The surface this nanobody covers is a stretch of strands, helices and loops on a cell division inhibitor from Thalassotalea, whose sequence here may represent a single domain. All structures and binding effects below are inferred by computation, not observed.

Target: MNNLTTVSTTAKRPIHWLNVKSIQEVSQASLQYVDICKRHALDKKWVLLVNPEGEAIAALNDLPHLDKSKILKVNTTKTPVSFDNIKSALCKGNCSAVVLCNPCLKQQEIAELQKYARLGKTECVVLTNNKTIH

Starting nanobody: QVQLVESGGGLVQAGGSLRLSCTASGRGASSYDMAWFRQAPGKEREFLATVSWDGSIIYYMDSVKGRFTISRDKGKNTVYLQMDSLKPEDTAVYYCTAGKLISMDFPYWGQGTQVTVSS

Modelled complex:
């Protein structure tokens, strides 16, 4: 367990353009989708969800007050989304957030996403089944 | 530079169907992803559906899923929007767009075609 302190009472929670989160359960993923979409709900830019898990993403359907007109869910199971496509999604400025679900990227490429997210002022969240405990 | 021409709009009774078409021309037209947007009076533009340049990715917003079908004829550089089970709230100007789906960057827009659904 890696959260013995309350997150809200940690000194400052700086804006991180890249957040990588290990998700082990469907309910954890659902909470992340709901949280991200709510944080950007008043933004006029898109929230892009790449290959979201169907069971987990269904939680958005239960939010009648969420304006879903700016939420795009892209499923690319036949053709993986390339690093270049992800860079473009982050840096073009059309999205306020991009959520990558289990992307086919090297750790080096994932680390580089922060640069492009900052450039486009686009929050990037990576949700992965891999454990973050090392 | 890509030019887009929509057709097929008109007046239809609720429950009816319309088929919109959009033909793309210009340099590189066949390599763009295509999308349909609409705008009802006094409302913001609404993304509806998209199809990738090679047809491998098709996506619909929940508001139209199951009623609208996007398709693409690559030989004619034409995208279609088949609209079934139309409702009065589908009344809007419908726009064909071209660009890149993964970045939601659709810089090329047609002139729009009016669809009016009477109750």
């Amino acid at each position: 367990m890696n959260n013995l302190t309350t997150v809200s009472t940690t000194a400052k929670r700086p804006i991180h353009w890249l957040n990588v989160k290990s998700i082990q359960e469907v309910s954890q993923a659902s909470l992340q989708y709901v949280d991200i979409c709510k944080r950007h709900a008043l933004d006029k830019k898109w929230v892009l969800l790449v290959n979201p898990e169907g069971e987990a993403i269904a939680a958005l359907n239960d939010l009648p007050h969420l304006d879903k007109s700016k939420i795009l869910k892209v499923n690319t199971t036949k053709t993986p989304v390339s690093f270049d496509n992800i860079k473009s999604a982050l840096c073009k400025g059309n999205c306020s957030a991009v959520v990558l679900c289990n992307p086919c990227l090297k750790q080096q490429e994932i680390a580089e996403l922060q640069k492009y997210a900052r450039l486009g002022k686009t929050e990037c969240v990576v949700l992965t089944n891999n454990k973050t405990i090392h | 530079q890509v030019q887009l021409v929509e057709s097929g709009g008109g007046l239809v009774q609720a429950g009816g169907s319309l088929r919109l078409s959009c033909t793309a021309s210009g340099r590189g037209a066949s390599s763009y992803d295509m999308a349909w947007f609409r705008q009802a009076p006094g409302k913001e533009r609404e993304f509806l559906a998209t199809v990738s340049w090679d047809g491998s990715i098709i996506y619909y917003m929940d508001s139209v899923k199951g009623r609208f079908t996007i398709s693409r004829d690559k030989g004619k550089n034409t995208v279609y929007l088949q609209m079934d089970s139309l409702k009065p709230e589908d009344t809007a100007v419908y726009y064909c767009t071209a660009g890149k789906l993964i970045s939601m960057d659709f810089p090329y827009w047609g002139q729009g075609t009016q669809v009016t659904v009477s109750s």

Residues are numbered sequentially along each chain, not by an antibody scheme. Each mutant is built on and compared with the template, the best design so far. The first template is the starting nanobody, which has no reliable modelled position on the target.

Q: M104W and D105T both change CDR3, where neither original residue has dependable contacts. Indicate whether the pair is predicted to raise, lower or preserve binding.

A: It lowers predicted binding, and the template stays. The mutant has no settled position either, so contacts cannot explain the drop.

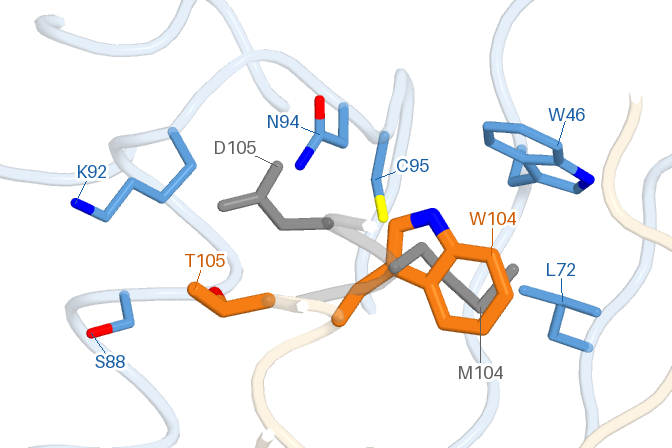
M104W and D105T near target Trp46, Leu72, Lys92 and Asn94, with old side chains gray, new ones orange and target residues blue. These views use one predicted model apiece and draw its polar contacts as dashes; some don't hold up in repeat predictions, and the text doesn't count them.

Q: S103G removes a CDR3 side chain that has no established partner. Say what this is expected to do to the interaction.

A: It tightens the modelled interaction greatly, and this mutant becomes the template. The nanobody now has a defined position, with Gly103 grazing target Leu48, Ala89, Asn94 and Cys95. Such faint contacts hardly explain the gain, but glycine's flexibility may help this version of the loop settle.

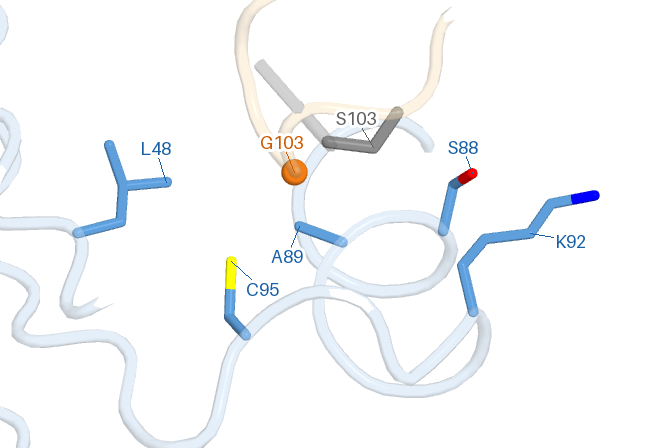
S103G with target Leu48, Ser88, Ala89, Lys92 and Cys95.

Q: Binder Asp54, in CDR2, brushes target Lys78 and Thr79. How does D54Y alter predicted recognition of the target?

A: Predicted recognition worsens sharply, so the mutation is dropped. Tyr54 brushes only Thr79, although binder Leu101 now rests on target Leu72 and Val74. A short acidic side chain may suit the neighbourhood of the positive Lys78 better than a bulky ring.

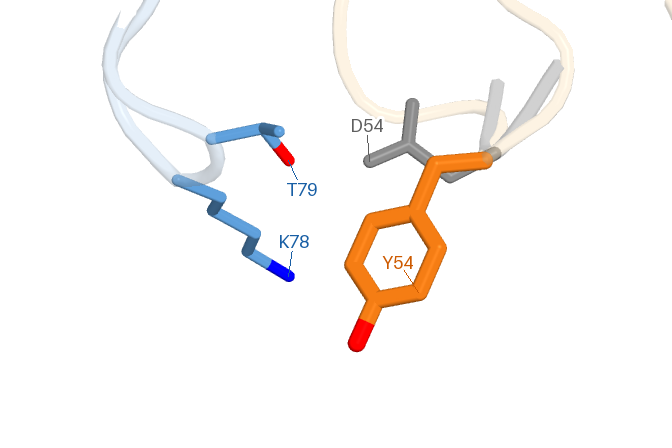
D54Y with target Lys78 and Thr79.

Q: D54E lengthens that same aspartate, while D105H replaces a CDR3 aspartate that lies against target Lys92 in a salt bridge. Determine whether predicted binding rises.

A: No, it is predicted to fall steeply, and the template stands. The mutant cannot be placed reliably. Losing the negative charge opposite Lys92 is a plausible cause, but the two mutations cannot be separated.

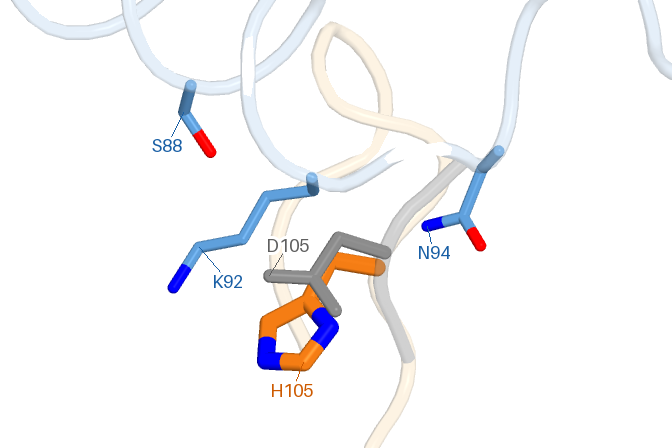
D105H with target Ser88, Lys92 and Asn94.

Q: Binder Lys100, in CDR3, makes only glancing contact with target Asn85. Could you tell me whether K100Q tends to improve or spoil modelled binding?

A: It tends to spoil modelled binding badly, and the lysine stays. Gln100 forms a hydrogen bond to target Ser88, and binder Leu101 gains contact with target Val74. These additions do not explain the loss, but they show that a new hydrogen bond need not make a better design.

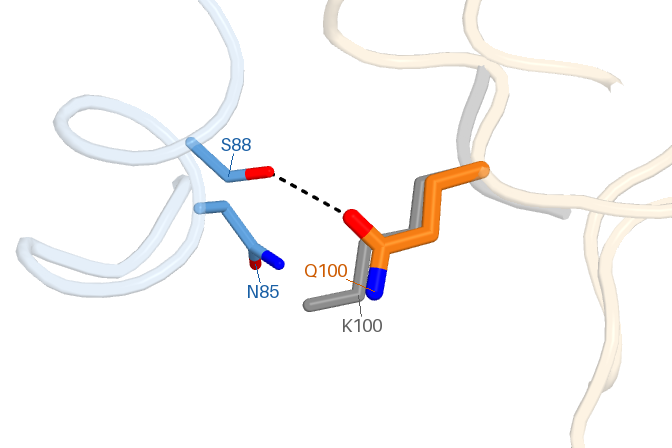
K100Q with target Asn85 and Ser88.

Q: Binder Met104 nestles against target Trp46 and Leu72, and its backbone hydrogen-bonds to Asn94. Indicate whether M104Y should raise, lower or preserve predicted binding.

A: It lowers predicted binding by a wide margin and is discarded. No dependable binding position remains. Flexible methionine probably moulds itself to this hydrophobic patch as a rigid ring cannot, which would also fit the earlier mutant containing Trp104.

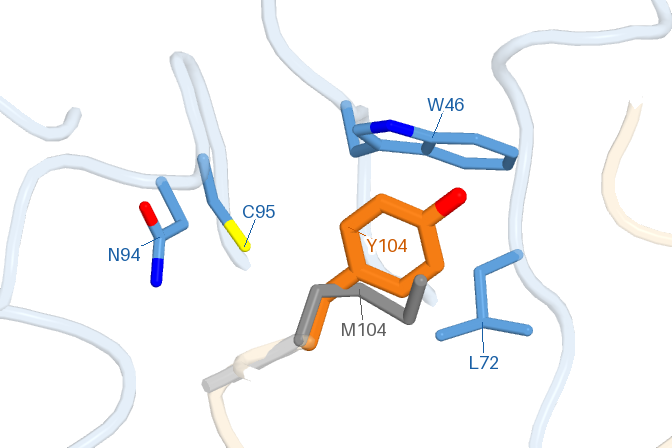
M104Y with target Trp46, Leu72, Asn94 and Cys95.

Q: Binder Tyr59, in CDR2, leans on target Leu72 and Lys73. Say what Y59V does to the computed interaction.

A: It tightens the computed interaction, giving a new template. Val59 keeps Leu72 and exchanges Lys73 for Val74. A compact hydrophobic side chain seems to fit these nonpolar strand residues better than a large ring.

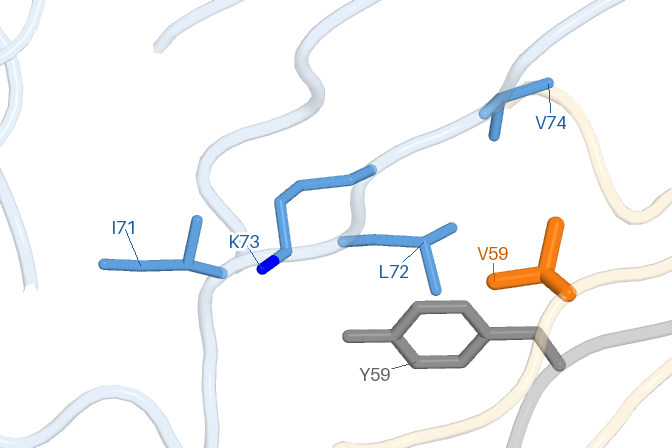
Y59V with target Ile71, Leu72, Lys73 and Val74.

Q: I57K changes a CDR2 isoleucine resting on target Thr76, and I102Y changes a CDR3 isoleucine resting on Val74, Val81 and Asn85. How does the pair alter recognition in the model?

A: Modelled recognition worsens, and neither mutation is kept. Both new residues touch the same partners as before, so the contacts offer no explanation. Added polarity near nonpolar surface may be costly, but either mutation could be responsible.

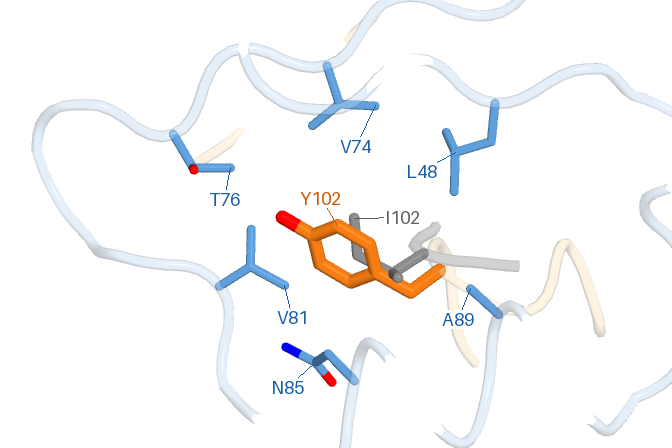
I102Y with target Leu48, Val74, Val81 and Asn85.

Q: The template's Val59 sits against target Leu72 and Val74. Determine whether predicted binding rises after V59D.

A: No, predicted binding falls, and valine is retained. Asp59 loses both partners and merely skims target Lys73. Small size is apparently not enough, as a charged carboxylate is a poor match for leucine and valine.

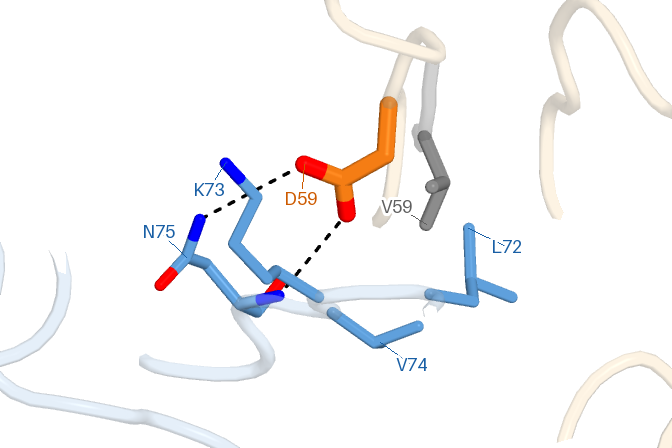
V59D with target Leu72, Lys73 and Val74.

Q: Binder Ile102 contacts target Val74, Val81 and Asn85. Would you expect I102W to improve or spoil binding?

A: It is predicted to improve binding, and the mutant takes over as template. Trp102 keeps those partners and also reaches target Leu48, Val50 and Thr76, while binder Lys100 settles against target Ser88. The broad indole probably fills a largely hydrophobic space that isoleucine only partly occupies.

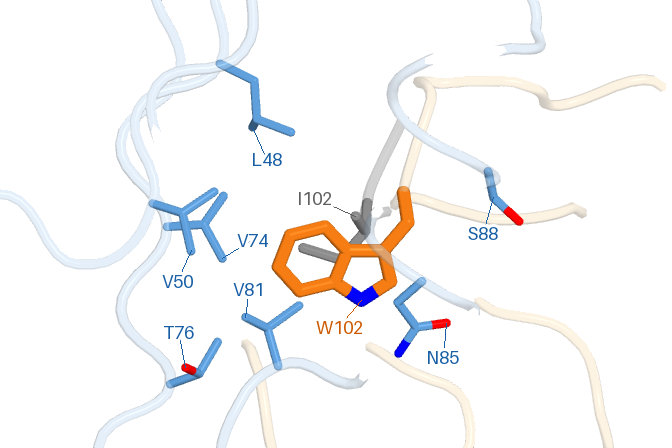
I102W with target Leu48, Val50, Val74, Thr76, Val81 and Asn85.

Q: Binder Val59 still meets target Leu72 and Val74. Indicate whether V59F raises, lowers or preserves computed binding.

A: It lowers computed binding substantially, leaving the template unchanged. Phe59 holds Leu72 but loses Val74. Taken with tyrosine and aspartate, this suggests that the position needs a side chain both small and hydrophobic.

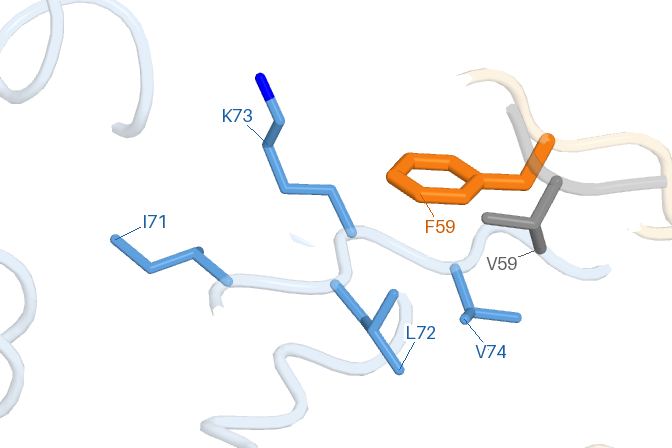
V59F with target Leu72, Lys73 and Val74.

Q: W102H replaces the tryptophan spanning target Leu48, Val50, Val74, Thr76, Val81 and Asn85, and D105S removes the aspartate paired with target Lys92. Say what they are predicted to do to the interaction.

A: They loosen the predicted interaction severely and are set aside. The nanobody no longer has a trustworthy position. Smaller, more polar histidine probably fills the tryptophan's space poorly, and serine cannot form a salt bridge, but each mutation's share is unknown.

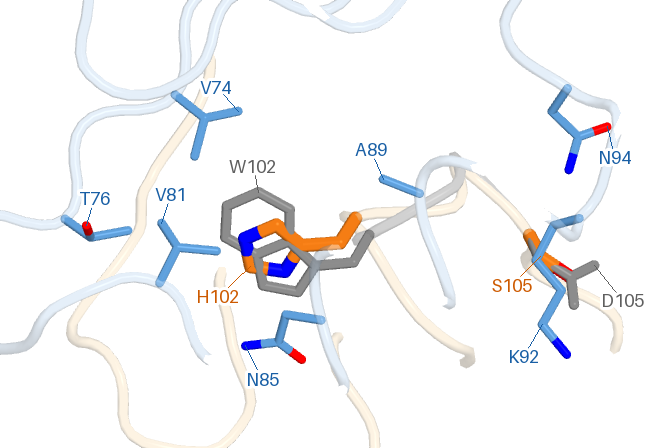
W102H and D105S with target Val74, Val81, Asn85 and Lys92.

Q: In CDR3, G99Y replaces a glycine with no lasting target contact, and G103S restores the original serine where the backbone now hydrogen-bonds to target Asn94. How do they alter predicted recognition?

A: Predicted recognition improves, and both enter the template. Tyr99 has no stable target partner either, and Ser103 keeps the backbone bond. Elsewhere, binder Phe37 gains contact with target Trp46, binder Ile57 with target Val74, and binder Met61 with target Leu72. Binder Lys100 leaves target Ser88, and binder Asp105 loses its contact and salt bridge with target Lys92.

The pair may reshape the loop and reseat the nanobody, though neither mutation can be credited alone. Evidently the earlier benefit of Gly103 does not make glycine essential in this changed setting, and the salt bridge is dispensable here too.

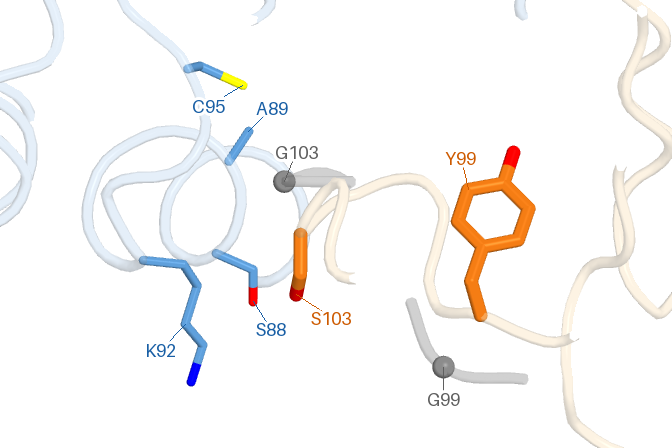
G103S and G99Y with target Ser88, Ala89, Lys92 and Cys95.

Q: Binder Ile57 now lies against target Val74. Determine whether modelled binding rises after I57Y.

A: No, modelled binding falls, so isoleucine stays. Tyr57 rests on target Thr76 instead of Val74. A branched aliphatic side chain probably fits the valine better than a longer, more polar one.

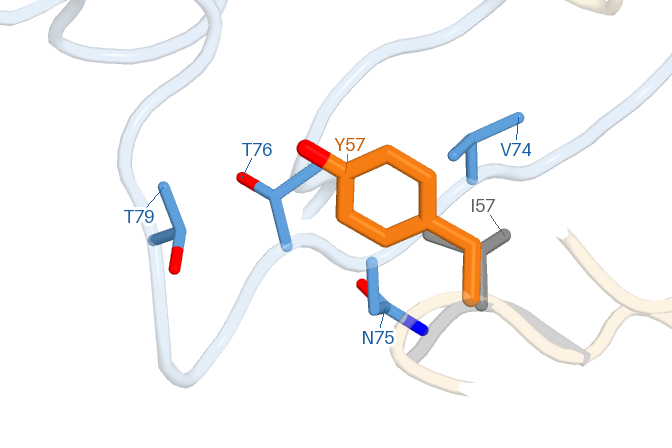
I57Y with target Val74, Asn75, Thr76 and Thr79.

Q: M104P changes the methionine that touches target Trp46, Leu48, Leu72 and Cys95 and bonds through its backbone to Asn94. F106T changes a CDR3 phenylalanine that also lies on Trp46. Please tell me whether the pair tends to improve or spoil predicted binding.

A: It tends to spoil predicted binding severely, and the template is retained. The mutant has no reliable placement. Proline lacks methionine's reach and a backbone NH, while threonine gives up the aromatic contact with Trp46. Either or both could be responsible.

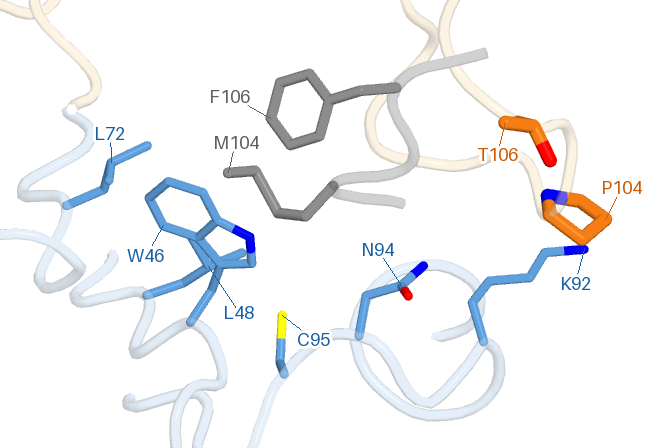
M104P and F106T laid onto the template's pose, with target Trp46, Leu48, Leu72, Asn94 and Cys95.

The best design overall is the template carrying Y59V, G99Y and I102W, with position 103 back to serine. It is predicted to bind far better than the starting nanobody, and its interface is modelled with confidence.

Final nanobody: QVQLVESGGGLVQAGGSLRLSCTASGRGASSYDMAWFRQAPGKEREFLATVSWDGSIIVYMDSVKGRFTISRDKGKNTVYLQMDSLKPEDTAVYYCTAYKLWSMDFPYWGQGTQVTVSS

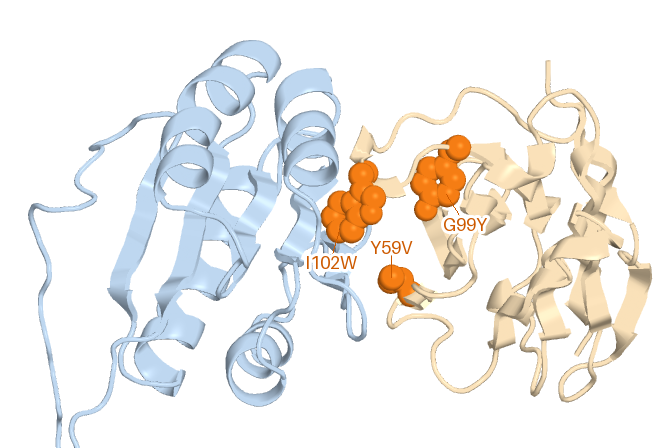
The whole final complex, with the target pale blue, the binder pale orange and side chains that differ from the start as orange spheres.

The predictions favor a mainly hydrophobic interface led by CDR3. Binder position 102 does best with tryptophan, which covers target Val50, Val74, Thr76, Val81 and Asn85 and forms a backbone hydrogen bond with Ala89. Position 104 favors flexible methionine against target Trp46, Leu48, Leu72 and Cys95, while the backbone at 103 and 104 bonds to target Asn94. In CDR2, branched aliphatic residues, Ile57 and Val59, suit target Val74.

Around this core, binder Phe106 and framework Phe37 and Phe47 lie on target Trp46, binder Phe47 and Met61 meet target Leu72, and binder Asp62 forms a salt bridge with target Lys68. These contacts are not tested individually.

The predictions also favor keeping binder Asp54 and Lys100, and the Tyr99 and Ser103 pair. Asp105 is worth retaining with less certainty, since it is only ever changed alongside another residue. They argue against rings or a negative charge at 59, tyrosine at 57, and replacing the methionine at 104 with anything bulky or rigid.